# Mutational analysis of a minibinder against a UPF0175 family protein

The binder covers a largely helical surface of a UPF0175 family protein from Chloroflexota. This surface runs from an arginine-rich helix, across a loop bearing phenylalanine and methionine, to a C-terminal helix of mixed acidic and nonpolar character. All structures and outcomes here are model predictions, and none is an experimental measurement.

Target sequence: MSSTHLELSAEWVNVLRPLADRSLDSFVKELAVLELYRRHLVSGGKAAELLGMERFEFIRYASRLGIPFMDMSPEEMADEAALVQTLR

Starting binder sequence: SSDEIVKLIEELIEEFSEFGDELSDKFKSWLKFVKELIERFKSGSEEEKADILRILIHHAKKLKEIEDNR

Computed backbone of the complex, before any changes:
């Protein structure tokens, strides 16, 4: 497996470096993974894998940042609610 | 208290579990996840309990919305 390199201009580094409490690589990777997870574009399991974290550890971490675990989209939740109503 | 909240969530999960195979596979998987959170709550440190409780409350609100959606 090969890796891909991304170049960040000095402007980017100047903004990000003071904000990062770790290597710039790790900081940017974490931001990207968290945003993908918040948008439901990756699962909690995949997000954890990408960050080298245990799945449950990641879910707790994201929750502390205000990103709740959501396996179901709002549409899927609405579909289940309709189903439950018919079963009562 | 946190223990009372968790007990109420367990009761809510039990209510949905009674529908069995009539529930979608994804919803059943979600219920299993919430059950796992409860088990981890019971065995966790105080810090873990606080984290898990926050997550549990979020999911309980979603389950209650489904139950009360009329």
């Amino acid at each position: 497996m090969s890796s891909t390199h991304l170049e960040l201009s000095a402007e980017w580094v100047n903004v990000l470096r003071p904000l990062a409490d770790r290597s710039l690589d790790s900081f940017v990777k974490e931001l990207a993974v968290l945003e993908l997870y918040r948008r439901h574009l990756v699962s909690g399991g995949k997000a954890a894998e990408l960050l080298g974290m245990e799945r449950f550890e990641f879910i707790r971490y994201a929750s502390r940042l205000g990103i709740p675990f959501m396996d179901m989209s709002p549409e899927e939740m609405a579909d289940e609610a309709a189903l439950v109503q018919t079963l009562r | 208290s946190s223990d009372e909240i968790v007990k109420l969530i367990e009761e809510l999960i039990e209510e949905f579990s009674e529908f069995g195979d009539e529930l979608s596979d994804k919803f059943k998987s979600w219920l299993k996840f919430v059950k796992e959170l409860i088990e981890r709550f019971k065995s966790g440190s105080e810090e873990e309990k606080a984290d898990i409780l926050r997550i549990l409350i979020h999911h309980a609100k979603k389950l209650k919305e489904i139950e009360d959606n009329r």

The starting design, a 70-residue minibinder with three helices, is the initial running best. Each trial mutates the running best and is compared with it.

## Trial 1: S24D

Binder Ser24, in the loop before helix 2, hydrogen-bonds to target Glu80 through both backbone and side chain. S24D underperforms in silico and is dropped. The variant has no reliable placement on the target, plausibly because aspartate replaces a hydroxyl donor with a negative charge beside another carboxylate.

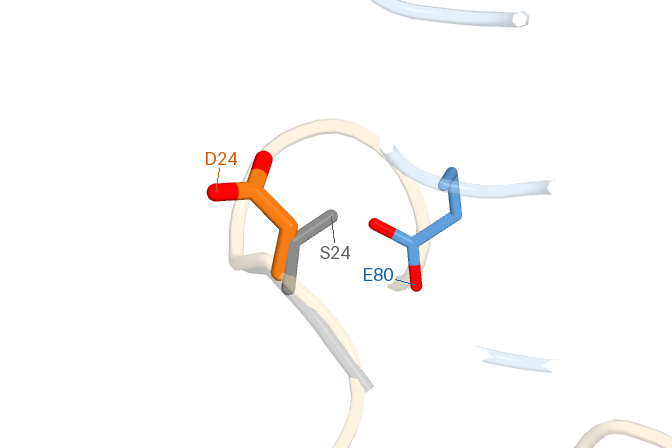
S24D near Glu80, with the old side chain gray, the new one orange and target residues blue. Throughout, dashed lines are the polar contacts of just the one model drawn; a bond that most other predictions lack is treated as absent in the text.

## Trial 2: R40M

Arg40, in binder helix 2, rests against target Phe56. R40M is predicted to be harmful and is not kept. The binder's position becomes uncertain, so the cause is unresolved, although arginine may offer the aromatic ring something that a neutral chain cannot.

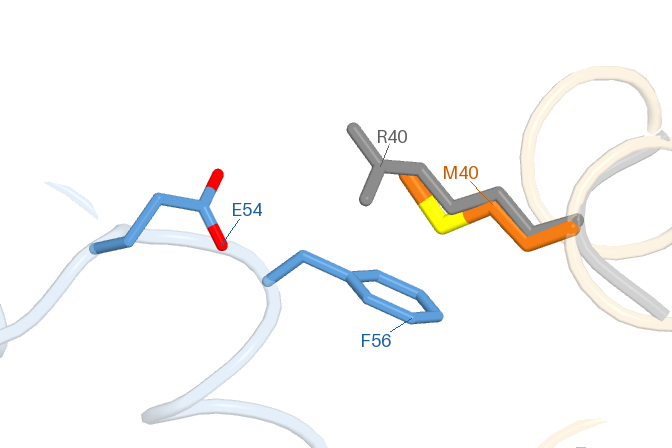
R40M, laid onto the earlier design's pose, near target Glu54 and Phe56.

## Trial 3: E48Q/R70N

Glu48, in binder helix 3, forms a salt bridge with target Arg60, while the binder's terminal Arg70 has no lasting target contact. The pair scores below the starting design and is discarded. No dependable complex emerges. Glutamine cannot preserve the charge pairing, but neither mutation is tested alone.

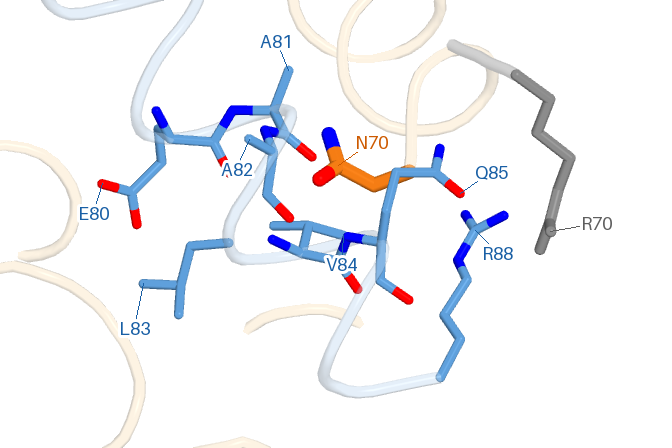
R70N, laid onto the earlier design's pose, near the target stretch from Glu80 to Arg88.

## Trial 4: F33R/R54T

Binder Phe33, in helix 2, contacts target Ile59 and Phe69. Binder Arg54, in helix 3, hydrogen-bonds to target Ser63 and lies against Arg64. Together the mutations are predicted to be harmless but bring no gain, so the starting design stands. Arg33 keeps the Phe69 contact and pairs with target Asp71, yet approaches the like-charged Arg55, while Thr54 only grazes Ser63. Gains and losses may cancel.

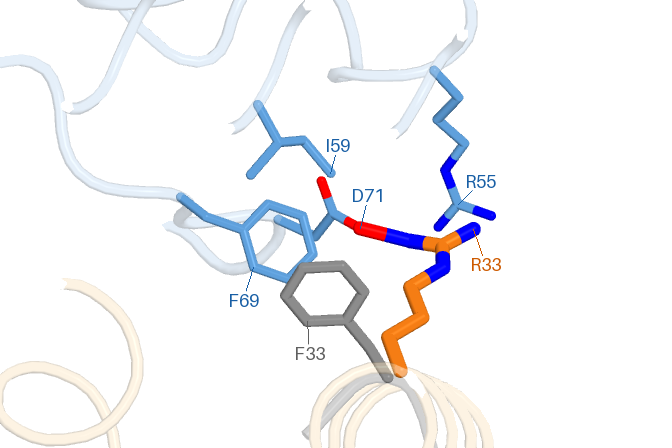
F33R among target Arg55, Ile59, Phe69 and Asp71.

## Trial 5: K62F

Lys62, in binder helix 3, lies against target Met70 and Met77. K62F outperforms the starting design in silico and becomes the running best. Phe62 touches the same methionines, and binder His59 now also reaches Met70. An aromatic ring probably suits this nonpolar, sulfur-containing patch better than a charged amine does.

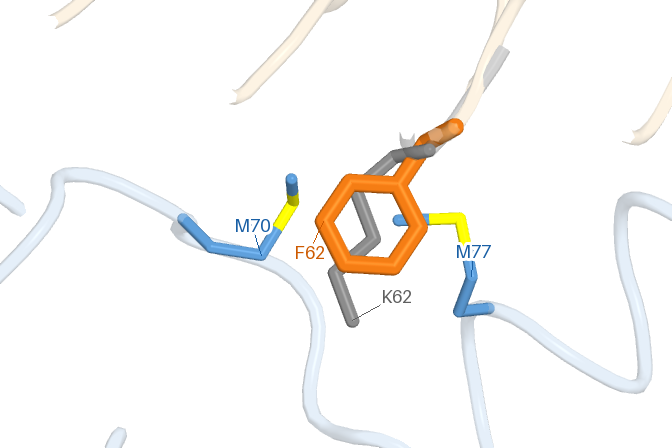
K62F against target Met70 and Met77.

## Trial 6: F33D

Binder Phe33 now touches target Arg55, Phe56, Ile59 and Phe69. F33D scores about level with the running best and is not adopted. Asp33 forms a salt bridge with Arg55 but loses Ile59 and sits near target Asp71. With opposite charges flanking the site, a charge of either sign appears to meet both attraction and repulsion.

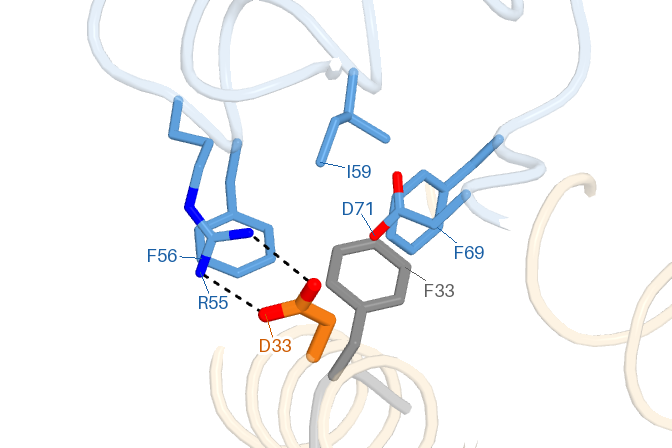
F33D with target Arg55, Phe56, Ile59, Phe69 and Asp71.

## Trial 7: W30N

Trp30, in binder helix 2, covers target Met72 and Met77. W30N is predicted to be helpful and joins K62F in the running best. Asn30 contacts target Phe69 instead. Binder Phe27 regains Met72, and Ser24 recovers its backbone hydrogen bond to Glu80, both lost with K62F. The smaller residue may let the binder settle more comfortably against the target loop.

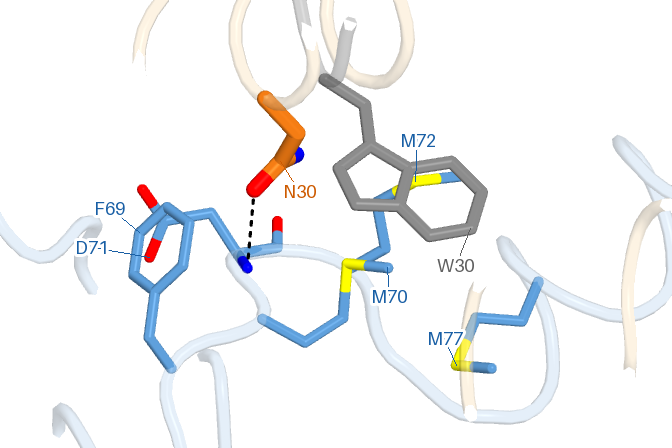
W30N beside target Phe69, Met70, Asp71, Met72 and Met77.

## Trial 8: E67L

Glu67, late in binder helix 3, engages target Arg88 through a salt bridge and a backbone hydrogen bond. E67L scores far above the running best and is carried forward. Leu67 keeps only the backbone bond, and binder Asn30 gains contact with target Asp71. Leucine may stabilize the end of the helix, but the contacts do not explain so large a gain.

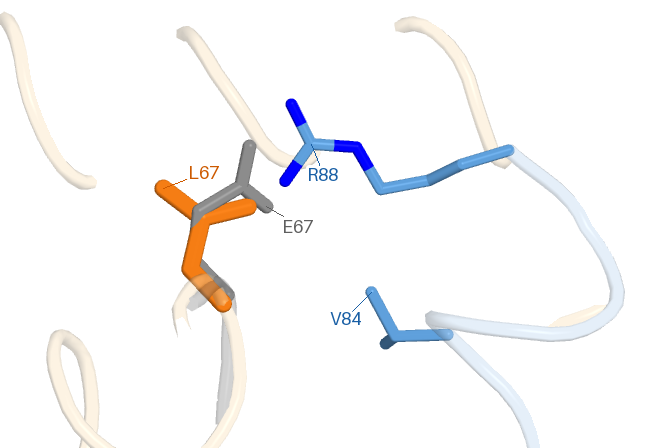
E67L near target Val84 and Arg88.

## Trial 9: N30Q

Binder Asn30 touches target Phe69 and Asp71 and hydrogen-bonds to the Asp71 backbone. N30Q underperforms in silico, so asparagine stays. Gln30 preserves the hydrogen bond and reaches Met70 and Met72, but binder Ile52 loses target Phe56 and Phe62 loses Pro68. The longer side chain may shift the binder enough to loosen packing elsewhere.

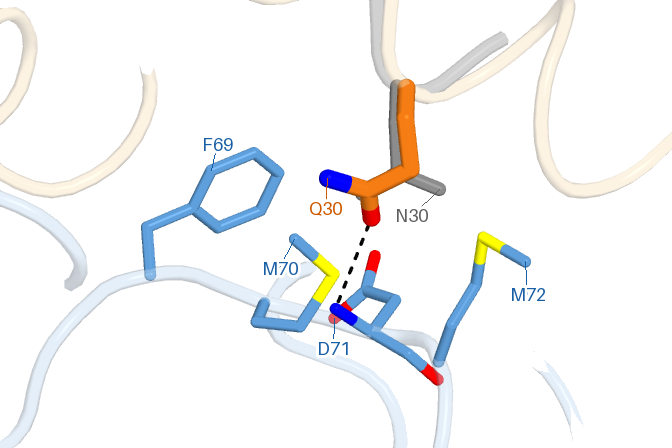
N30Q along the target loop from Phe69 to Met72.

## Trial 10: F33Y/R40Y

Binder Phe33 contacts target Arg55, Ile59 and Phe69, and binder Arg40 contacts Phe56. The double mutation is predicted to be very harmful and is set aside. Tyr33 adds a hydrogen bond to Arg55 and Tyr40 reaches Arg60, but binder Asn30 separates from Asp71. That loss may outweigh the additions, and either tyrosine could be responsible.

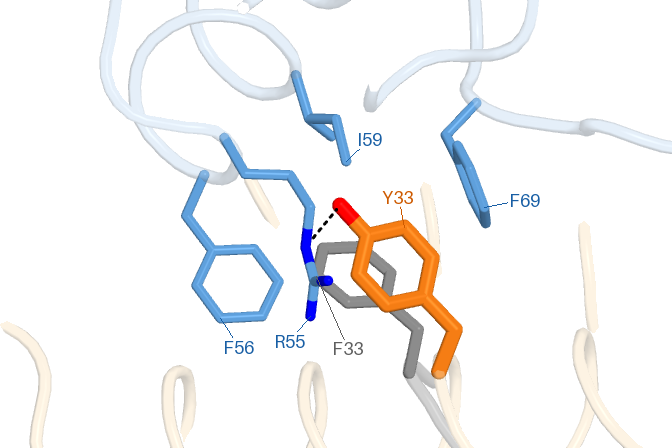
F33Y with target Arg55, Phe56, Ile59 and Phe69.

## Trial 11: E48V/H58Q

In binder helix 3, Glu48 now leans on target Arg60 without a salt bridge, and His58 only brushes Pro68. The pair outperforms the running best in silico, and both mutations are retained. Val48 makes little contact, whereas Gln58 meets Pro68 and hydrogen-bonds to the backbone and side chain of target Ser63. A flexible amide fits such polar partners well, although its contribution cannot be separated from that of valine.

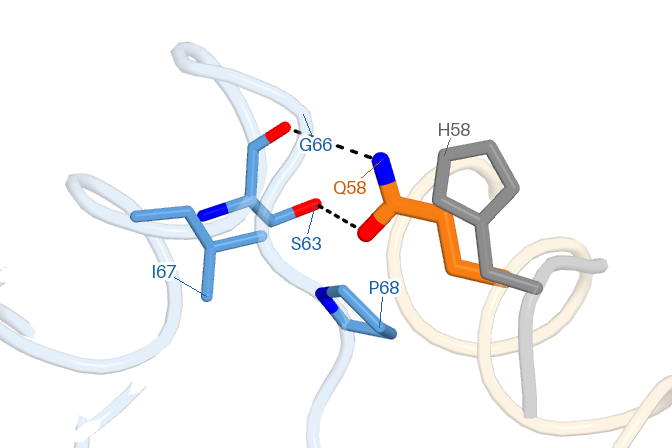
H58Q near target Ser63, Gly66, Ile67 and Pro68.

## Trial 12: F33L

Binder Phe33 still lies against target Arg55, Ile59 and Phe69. F33L scores far below the running best and is rejected. Leu33 trades Ile59 for Phe56, and binder Asn30 loses Met70 and its hydrogen bond to Asp71. Phenylalanine may help hold Asn30 in place, which would also fit trial 10. The tolerated charged substitutions were both made while position 30 was still tryptophan.

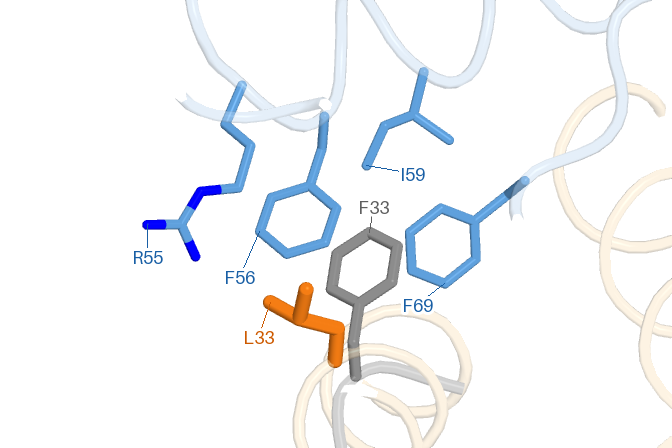
F33L with target Arg55, Phe56, Ile59 and Phe69.

## Trial 13: N30I/R40V

Binder Asn30 contacts target Phe69, Met70 and Asp71, bonding to the Asp71 backbone, while binder Arg40 rests on Phe56. This combination underperforms by a wide margin in silico and is not kept. Ile30 touches only Met72, Val40 stays on Phe56, and binder Gln58 loses its bonds to Ser63. Isoleucine cannot hydrogen-bond through its side chain, and both new residues are β-branched, which may strain helix 2. Their separate effects are unknown.

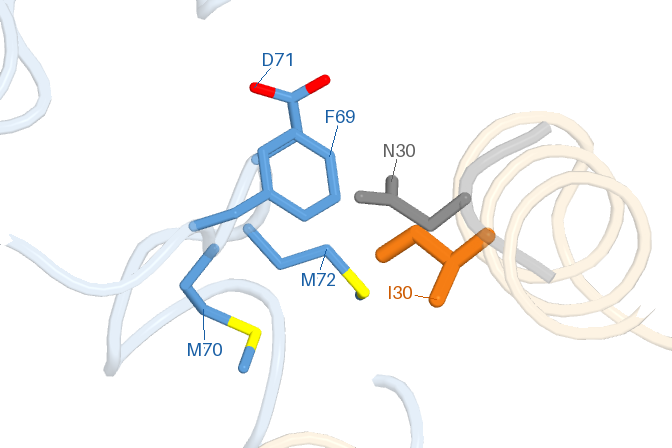
N30I beside target Phe69, Met70, Asp71 and Met72.

## Trial 14: I66F

Ile66, in binder helix 3, contacts target Glu80. I66F is predicted to be harmful, leaving the running best unchanged. Phe66 spreads onto Met77, Ala81 and Val84, but binder Phe62 loses Met77, Phe19 loses Leu87, and Gln58 loses a bond to Ser63. The larger ring probably displaces existing contacts.

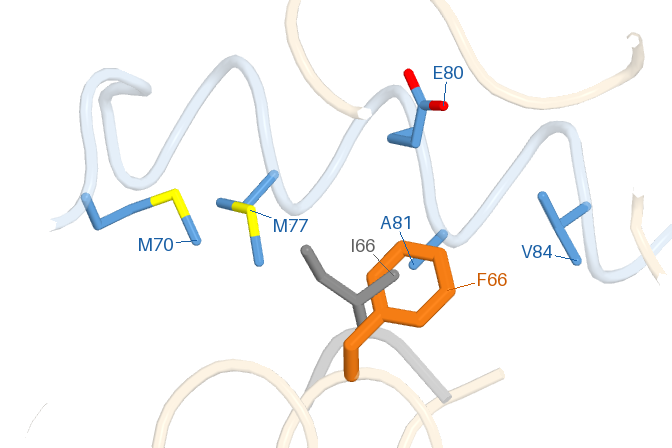
I66F among target Met70, Met77, Glu80, Ala81 and Val84.

## Trial 15: R54S

Binder Arg54 lies against target Ser63 and Arg64, close to the latter's positive charge. R54S scores below the running best and is dropped. Ser54 removes the like-charge pairing but scarcely reaches Ser63, and binder Asn30 loses Phe69 and Asp71. Arginine's reach may help seat this design, although threonine was tolerated alongside F33R in the starting design.

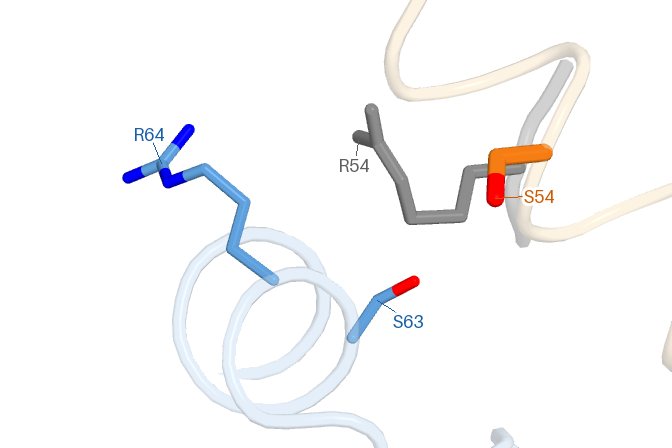
R54S near target Ser63 and Arg64.

## Trial 16: L37P

Leu37, within binder helix 2, contacts target Phe56. L37P is predicted to be strongly harmful and is discarded. Pro37 still touches Phe56, but binder Asn30 and Val34 both lose Phe69. Proline lacks the backbone NH needed for helical hydrogen bonding and likely distorts the helix.

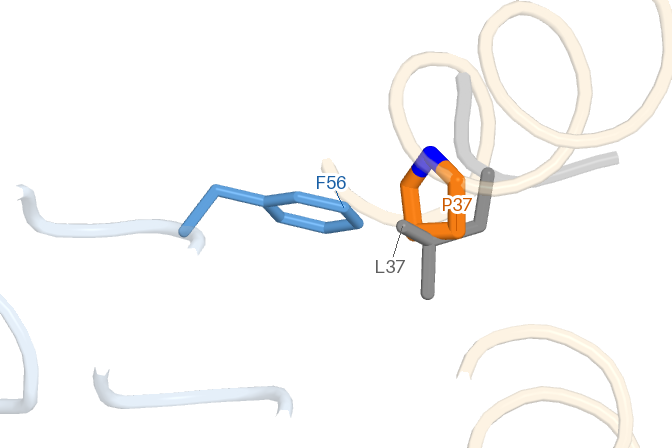
L37P against target Phe56.

## Trial 17: E22D

Glu22, in the binder loop after helix 1, touches target Leu87. E22D performs much like the running best in silico and is not adopted. Asp22 keeps the contact and the charge, suggesting that the length difference matters little here.

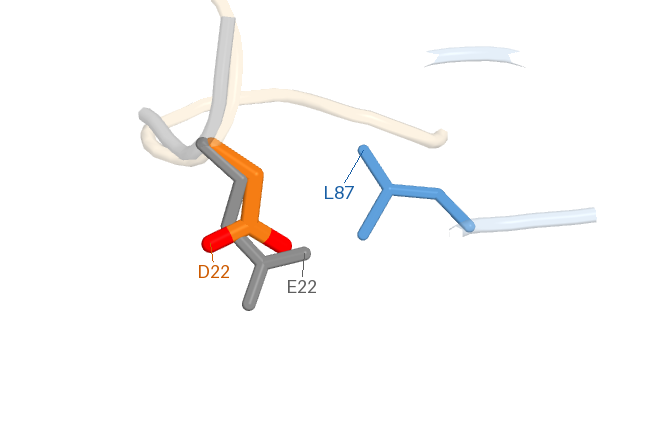
E22D beside target Leu87.

## Final design

The overall best design comes from trial 11 and carries W30N/E48V/H58Q/K62F/E67L. It scores far above the starting design, and its interface is predicted with confidence.

Final binder sequence: SSDEIVKLIEELIEEFSEFGDELSDKFKSNLKFVKELIERFKSGSEEVKADILRILIQHAKFLKEILDNR

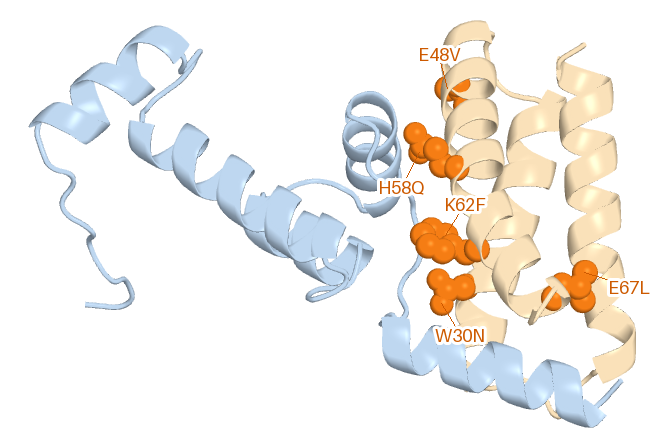
The final complex, with the target pale blue, the binder pale orange and side chains that differ from the start shown as orange spheres.

## What the predictions favor

At the target's central loop, the predictions favor a short amide at binder position 30 that bonds to the Asp71 backbone, with Phe33 beside it on Ile59 and Phe69. They also favor an aromatic ring at position 62 against Met70 and Met77. Binder His59, never mutated, bonds to the Phe69 backbone.

Along the arginine-rich helix, binder Leu37, Arg40 and Ile52 cover target Phe56, and Asp51 pairs with Arg60 and Arg64. The long Arg54 is preferred to serine, and Gln58, favored together with Val48, supplies hydrogen bonds to Ser63.

At the C-terminal helix, the preferred design keeps Ser24 bonded to target Glu80, the compact Ile66 nearby, and Phe19 on Val84 and Leu87. Leucine is favored over glutamate at position 67, despite the lost salt bridge.

The predictions argue against an acid at position 24, proline within helix 2, extra bulk at positions 30 and 66, and replacing Arg40. Once Asn30 is present, they also disfavor replacing Phe33, even with leucine. Added contacts at a mutated site often bring no predicted benefit when established contacts elsewhere are lost.